Edits to a minibinder against a bacterial peptidase M15B domain-containing protein

Target, a bacterial peptidase M15B domain-containing protein: MERSDWNYLILVNRENPLRRFPDADMLEPVLEEYPDVLMEHRAARALRALLEAIGNRGEIIPVSGFRTQAEQQKIWDDTLLERGEEFTRKFVAYPGCSEHQTGLAIDLGANLPEIDFICPEFPDTGIFGKFREKAADFGFIERYPKGKEAVTGIGAEPWHFRYVGVPHAAVMKAGGLVLEEYAEERNAFGGGVK

Starting minibinder: SEELRKEMRFHLKMATRAIVGNERPGVDPKSVTQALVAGEAFTDLVSEVLDFIEEQGIDLESLVDEKLIDKFTSFMKENVRKFIADNLN

Structure prediction before any mutation:
Amino acid sequence: MERSDWNYLILVNRENPLRRFPDADMLEPVLEEYPDVLMEHRAARALRALLEAIGNRGEIIPVSGFRTQAEQQKIWDDTLLERGEEFTRKFVAYPGCSEHQTGLAIDLGANLPEIDFICPEFPDTGIFGKFREKAADFGFIERYPKGKEAVTGIGAEPWHFRYVGVPHAAVMKAGGLVLEEYAEERNAFGGGVK
Amino acid sequence: SEELRKEMRFHLKMATRAIVGNERPGVDPKSVTQALVAGEAFTDLVSEVLDFIEEQGIDLESLVDEKLIDKFTSFMKENVRKFIADNLN
Repeated sequence: MERSDWNYLILVNRENPLRRFPDADMLEPVLEEYPDVLMEHRAARALRALLEAIGNRGEIIPVSGFRTQAEQQKIWDDTLLERGEEFTRKFVAYPGCSEHQTGLAIDLGANLPEIDFICPEFPDTGIFGKFREKAADFGFIERYPKGKEAVTGIGAEPWHFRYVGVPHAAVMKAGGLVLEEYAEERNAFGGGVK
Repeated sequence: SEELRKEMRFHLKMATRAIVGNERPGVDPKSVTQALVAGEAFTDLVSEVLDFIEEQGIDLESLVDEKLIDKFTSFMKENVRKFIADNLN
């Protein structure tokens, strides 16, 4: 099946590799200060609006956004060499299977002198807690929460947020659903619609 | 459009299930929701939400204005709660 438009609800994981990658004109910097951290236009606008709504003044920074296939391959290869196979399989998506390749995922971190690019610190308190509280209002879900590892296949990633849009994010948060579960419900509901 | 209506039906089904699960202890949200969405009142709810979206000029897929988000989410919660209350004895 081919998706003719950008699918903000696309499920990308080990079992569902990405088939269509975004064109460069679909992407923009999330913040002017971070010109190399890109997201799809709608997701980028939503993230800026969310950061503004919580009063972020540089405490939360974007660490990693859109990745090309080549960039994801390099991250996989480098992490495999530096941290081993077990760590890499747990925290780094196989190339073609990363949400970052859709332009809809963002790794965020606390603004610290040293930042772990793979596992940036994103605390639960202060402005970081406020971000989590408001994220769904702006269309973002916590993609890989603690306790859902058997469903997602990925270790808990408190820094990783996925844009799905306002109505969907709110419902997933309220229902305690990760994207795999929401996609299963959509498939059961629609039959062949999607 | 017909596609938007189908998507809204799914969205409202899942919103109904979440609200039943969070606000109605002692019931099975899945089976209660299945019964609720089978009725004609659910079709009316879908139309009311679509009318609201159109009246407010809301584009859900690009919605970033905090005031408009708050208005939409309040409208949704109120109308789904009313729908549940009116159709679940």

All structures and binding outcomes here are computer predictions, not laboratory measurements.

Trial 1. Problem: What happens when the starting binder takes S62N in a loop and T73L in helix 4? Solution: Computed binding goes up. Binder Ser62 only grazes target Arg42 and Arg45, whereas Asn62 hydrogen-bonds to Arg45. Binder Thr73 has no lasting contact, but the larger, nonpolar Leu73 rests against target Asp137, Val166 and Ala170. Either edit could supply the gain, which comes even though binder His11 loses a hydrogen bond to the backbone of target Pro167. Both are carried forward.

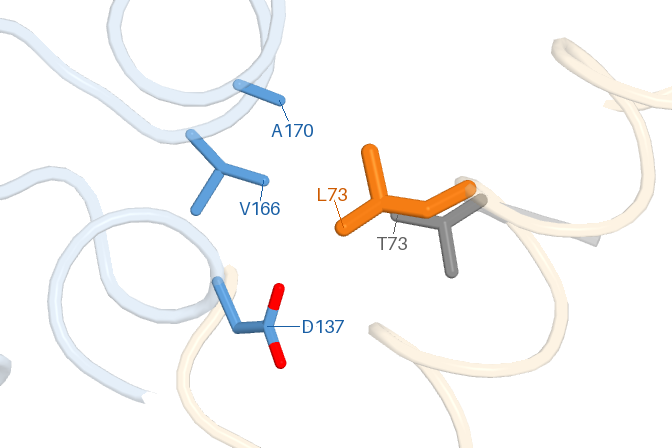
T73L beside target Asp137, Val166 and Ala170, with the old side chain gray, the new one orange and target residues blue. Dashes in these pictures mark polar contacts in a single prediction; some don't hold up in repeat predictions, and the text doesn't count them.

Trial 2. Problem: How does the best design so far respond to E7L in helix 1 with F72L in helix 4? Solution: Predicted affinity falls sharply. Binder Glu7 forms a salt bridge with target Arg186, while Leu7 lies against target His168. Binder Phe72 contacts target Pro167, but the smaller Leu72 finds no stable partner. Aromatic rings pair well with proline, so losing the ring may matter, although the two effects cannot be separated here. Neither edit is kept.

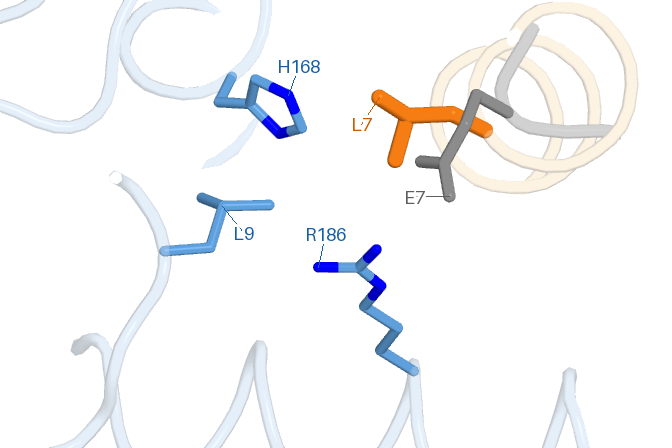
E7L with target Leu9, His168 and Arg186.

Trial 3. Problem: What does I69Y, in helix 4, do on its own? Solution: It is predicted to be severely damaging. Binder Ile69 fits against target Asp137 and Phe138. Tyr69 keeps Asp137 but trades Phe138 for target Val166, and binder Met14 gains contact with target Val171. A long, flat ring with a polar tip probably suits this spot less well than a compact, branched hydrocarbon. Ile69 stays.

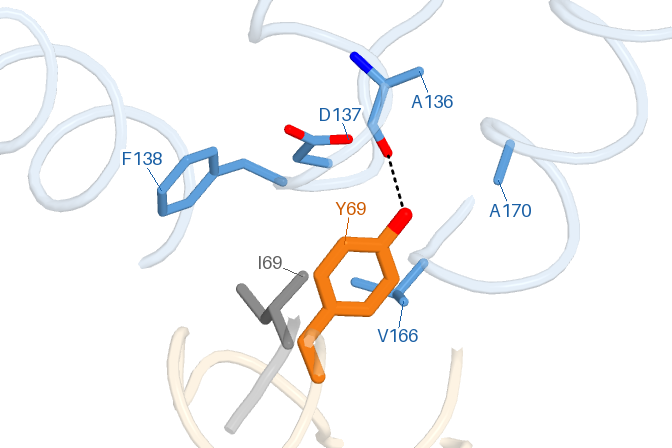
I69Y among target Asp137, Phe138, Val166 and Ala170.

Trial 4. Problem: What follows from shortening two side chains, with A15G in helix 1 and I69V in helix 4? Solution: Computed binding goes down. Binder Val69, one carbon smaller than isoleucine, still meets target Asp137 but no longer Phe138. Binder position 15 only brushes target Val171 before and after, and binder Leu60 gains contact with target Pro167. The missing Phe138 contact, glycine's tendency to loosen a helix, or both could be responsible. The pair is dropped.

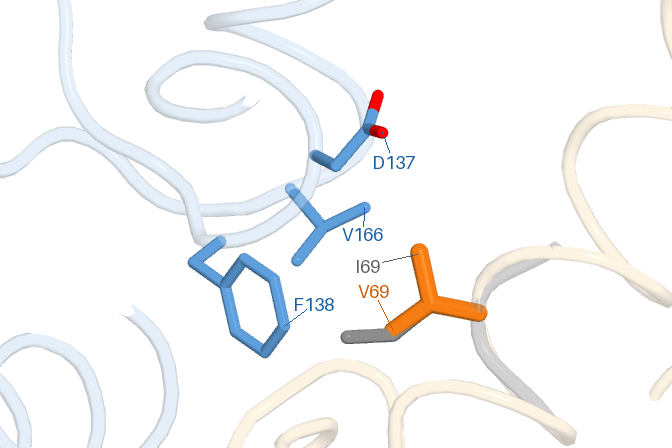
I69V next to target Asp137, Phe138 and Val166.

Trial 5. Problem: How does the binder fare with E7D, a shorter acid in helix 1? Solution: Predicted affinity is essentially unchanged. Binder Asp7 forms a salt bridge with target Arg186 just as Glu7 does, so either length appears able to reach that positive charge. The best design so far keeps Glu7.

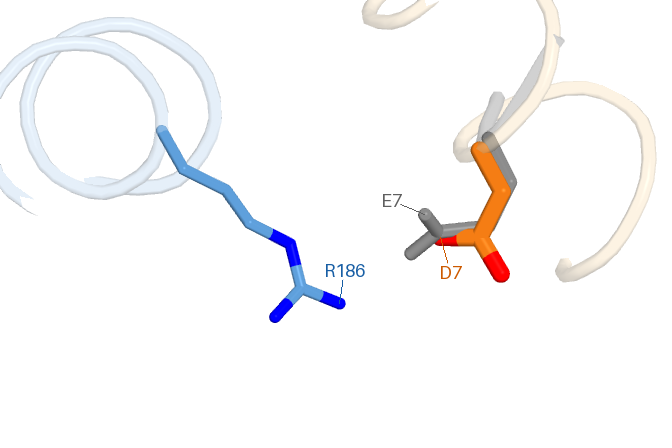
E7D with target Arg186.

Trial 6. Problem: What is the effect of A15V together with R17K, both in helix 1? Solution: The variant is inferior by the score. Binder Lys17 preserves the salt bridge from Arg17 to target Glu185. Binder Val15, like Ala15, only skims target Val171, which binder Met14 now contacts. These contacts do not explain the decline. Valine favors helices less than alanine, but neither edit is tested alone, and both are set aside.

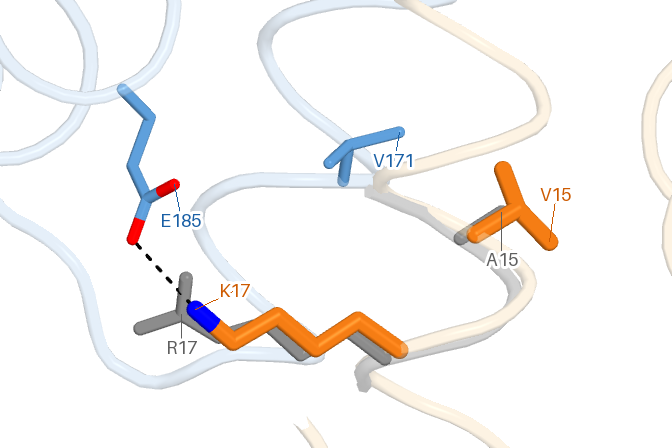
R17K and A15V with target Val171 and Glu185.

Trial 7. Problem: Where do M14G in helix 1 and L63I in the loop leave the design? Solution: Computed binding goes down steeply. Binder Met14 lies against target Tyr182 and Glu185, whereas Gly14 makes only faint contact with target Val171. Binder position 63 meets target Val166 with either side chain, while neighboring Val64 shifts from target Ala46 to Ala49. Glycine plausibly leaves a gap and weakens the helix, though the loop change could also contribute. Neither edit goes forward.

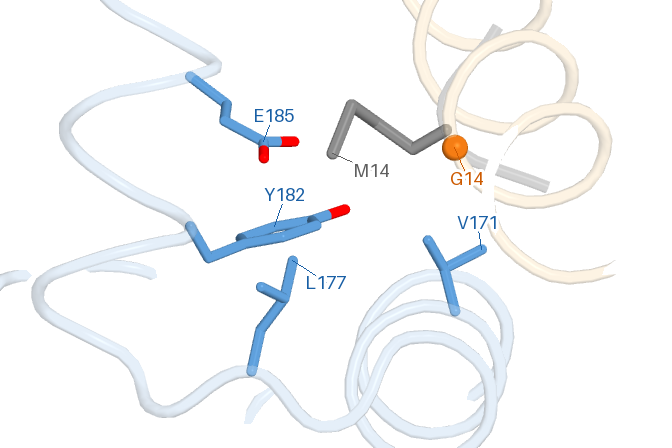
M14G with target Val171, Leu177, Tyr182 and Glu185.

Trial 8. Problem: What comes of H11I, which replaces a polar ring in helix 1 with a branched hydrocarbon? Solution: Predicted affinity rises. Binder His11 sits against target Pro167 and His168 and hydrogen-bonds to the latter. Ile11 gives up that bond but keeps both neighbors, and binder Leu73 now reaches Pro167 as well. Nonpolar packing seems to be worth more here than the hydrogen bond. H11I joins S62N and T73L in the best design so far.

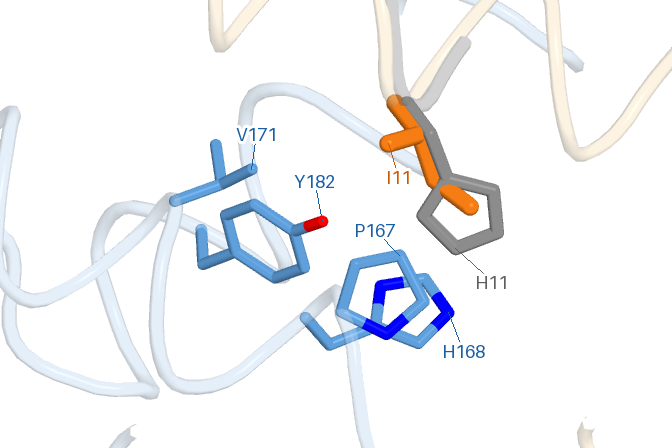
H11I beside target Pro167, His168, Val171 and Tyr182.

Trial 9. Problem: What happens when E61Q removes a negative charge from the loop? Solution: The edit is predicted to be tolerated, with no clear gain. Binder Glu61 forms salt bridges with target Arg3 and Arg42. Gln61 loses both but retains the packing against Arg42 and the hydrogen bond from its own backbone to that residue. Binder Leu73 and Met76 also lose touch with target Pro167. The charge appears dispensable, perhaps because water competes for these salt bridges. Glu61 remains.

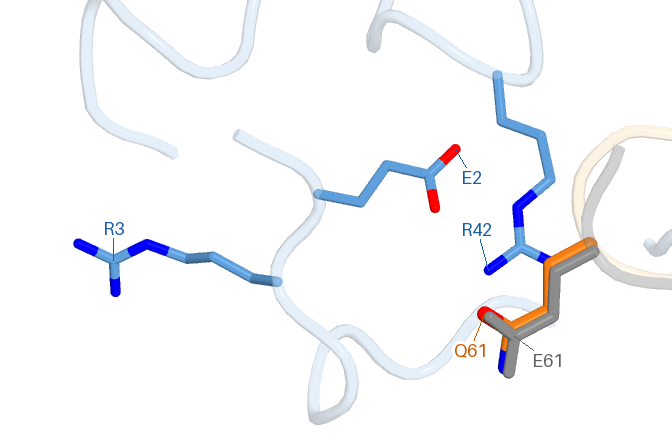
E61Q with target Glu2, Arg3 and Arg42.

Trial 10. Problem: How does K6E, a charge reversal in helix 1, affect the design? Solution: Computed binding holds steady. Binder Lys6 has only glancing contact with target Phe189, Gly190 and Val193, and Glu6 with Phe189 alone. Neither has a charged partner on the target, which may be why the sign matters so little. The edit is not adopted.

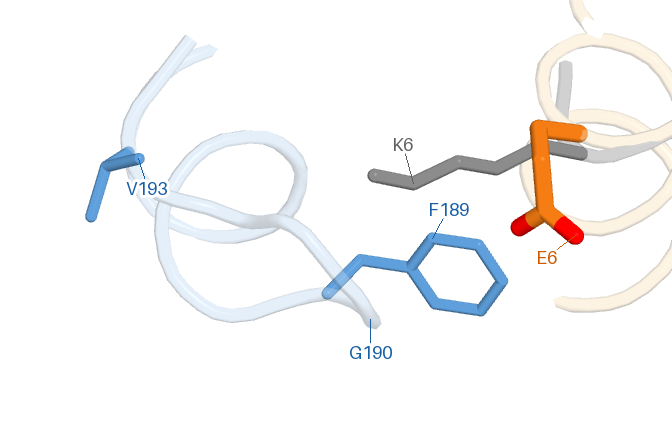
K6E near target Phe189, Gly190 and Val193.

Trial 11. Problem: What results from pairing A18M in helix 1 with I69Y in helix 4? Solution: The variant is far inferior by the score. Binder Met18 adds target Gly175 to the Ala174 contact that Ala18 makes, and binder Tyr69 again exchanges target Phe138 for Val166. Among other shifts, binder Asn22 loses its hydrogen bond to the Ala174 backbone, and binder Met14 and Leu73 part from target Tyr182 and Asp137, respectively. I69Y alone is already predicted to be very damaging, so the share of A18M is unclear. Both are discarded.

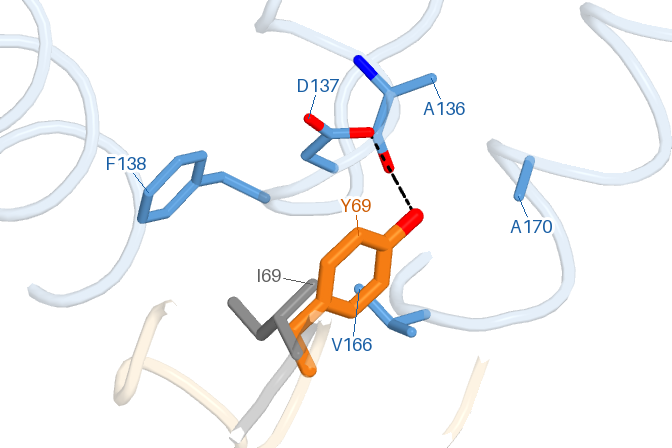
I69Y with target Ala136, Asp137, Phe138, Val166 and Ala170.

Trial 12. Problem: How do two aromatic edits, A18Y in helix 1 and I69W in helix 4, fare together? Solution: Predicted affinity falls a long way. Binder Tyr18 spreads from target Ala174 onto Val171 and Gly175. Binder Trp69 hydrogen-bonds to target Asp137 and reaches Val166, Pro167 and Ala170, but misses Phe138. Although binder Ile11 and Met14 gain target Val171, the links from binder Met14, Asn22 and Lys30 to target Tyr182, Ala174 and Glu185, respectively, disappear. The bulky rings may make their new contacts at the expense of the overall fit. Neither is kept.

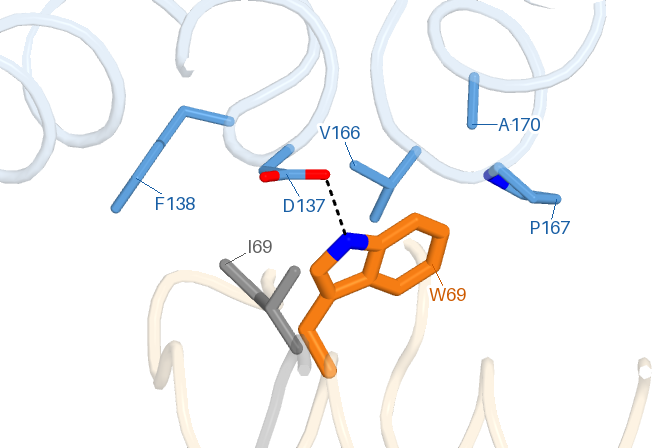
I69W among target Asp137, Phe138, Val166, Pro167 and Ala170.

Trial 13. Problem: What does R17Q in helix 1 do alongside L63I in the loop? Solution: The design stays about level by the score. Binder Gln17 loses the salt bridge from Arg17 to target Glu185, but binder Lys13 forms one there, possibly compensating. Binder Ile63 keeps the contact with target Val166. Its tolerance here casts suspicion on M14G in trial 7, although that edit is never tried alone. The best design so far is unchanged.

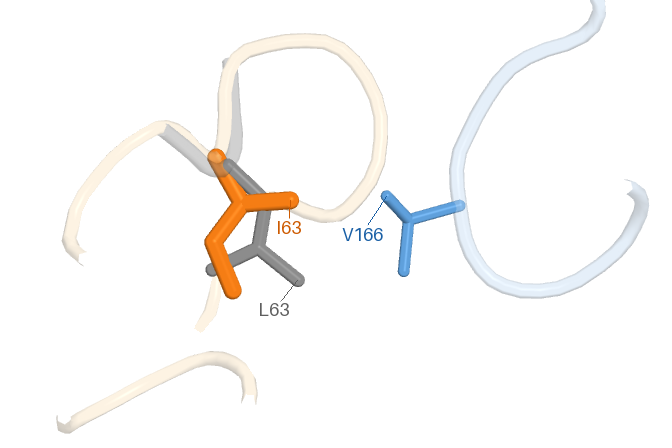
L63I beside target Val166.

Trial 14. Problem: What if K6E is combined with E23D, also in helix 1? Solution: Predicted affinity hardly moves. Binder Glu6 again just grazes target Phe189, and binder position 23 has no persistent target contact with either acid. Both positions seem peripheral to the interface, and neither edit is retained.

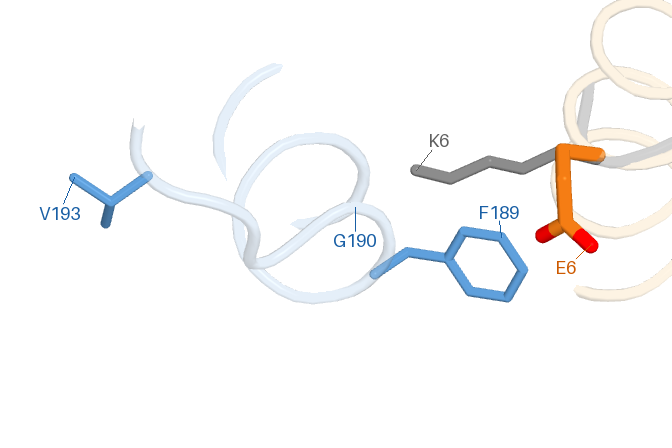
K6E with target Phe189, Gly190 and Val193.

Trial 15. Problem: How does K6E in helix 1 behave with V32A in helix 2? Solution: The pair is predicted to be tolerated, without benefit. Binder position 6 stays at the fringe near target Phe189, and neither Val32 nor Ala32 of the binder engages the target. The salt bridge from binder Lys30 to target Glu185 is lost, suggesting that the design can spare it. Both edits are left out.

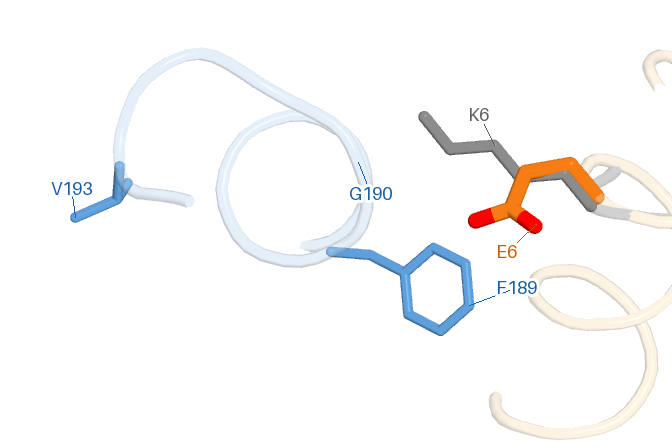
K6E alongside target Phe189, Gly190 and Val193.

Trial 16. Problem: What is the effect of Q56E, which adds a negative charge to helix 3? Solution: Computed binding is much the same. Binder position 56 makes no lasting contact with the target as either amide or acid, so the new charge probably has little there to attract or repel. Gln56 stays.

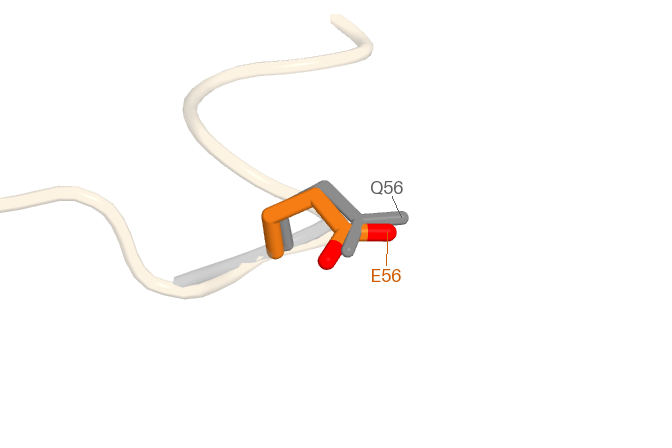
Q56E, with no target residue near enough to be drawn.

Trial 17. Problem: What happens when E7M puts a flexible, nonpolar side chain into helix 1? Solution: Predicted affinity remains about where it is. Binder Met7 keeps Glu7's packing against target His168 but loses the hydrogen bond to it and the salt bridge with target Arg186. Binder Lys30 also loses its bridge to target Glu185. Position 7 apparently needs no charge, which hints at a role for F72L in trial 2, though leucine and methionine may behave differently at position 7. Glu7 is retained.

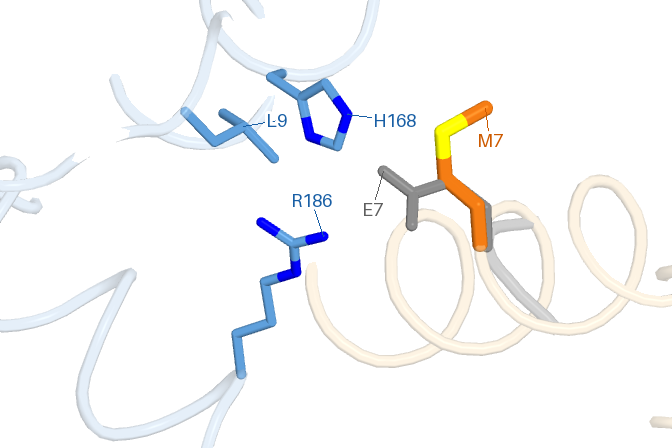
E7M with target Leu9, His168 and Arg186.

The best design overall comes from trial 8 and carries H11I, S62N and T73L. It is far superior to the start by the score, and its interface is predicted with confidence.

Final sequence: SEELRKEMRFILKMATRAIVGNERPGVDPKSVTQALVAGEAFTDLVSEVLDFIEEQGIDLENLVDEKLIDKFLSFMKENVRKFIADNLN

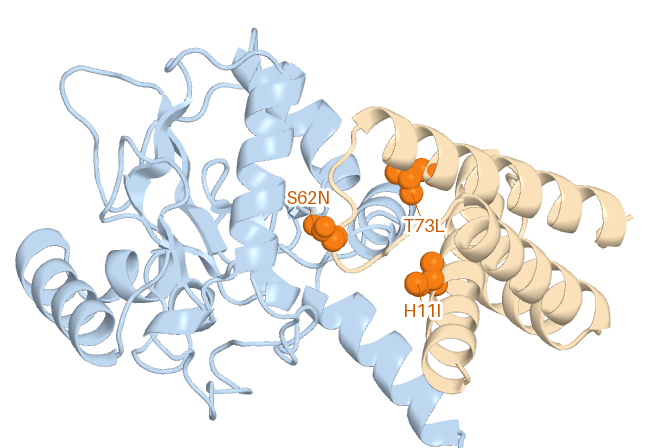
The whole final complex, with the target pale blue, the binder pale orange and the side chains that differ from the start as orange spheres.

The predictions favor well-fitted nonpolar side chains around target Val166, Pro167, His168 and Ala170. Isoleucine at binder position 11 has the most direct support, while binder Leu73 is favored jointly with Asn62, which hydrogen-bonds to target Arg45. Binder position 69 does best with isoleucine against target Asp137 and Phe138: every variant with a smaller or aromatic residue there loses Phe138 and has lower computed binding, although only tyrosine is tried alone.

Paired edits suggest keeping binder Met14 against target Tyr182 and Glu185, binder Phe72 against target Pro167, and alanines at binder positions 15 and 18. Binder Phe10, lying among target Tyr182, Glu185, Arg186 and Phe189, and binder Glu66, paired with target Lys134, also belong to the modelled interface but are never varied.

The salt bridges from binder positions 7, 17 and 61 each appear dispensable, and the edits at positions 6, 23, 32 and 56 make little difference. The predictions thus favor close nonpolar packing over any one of these charges, and argue against aromatic bulk at binder position 69 and, more tentatively, against glycine in helix 1.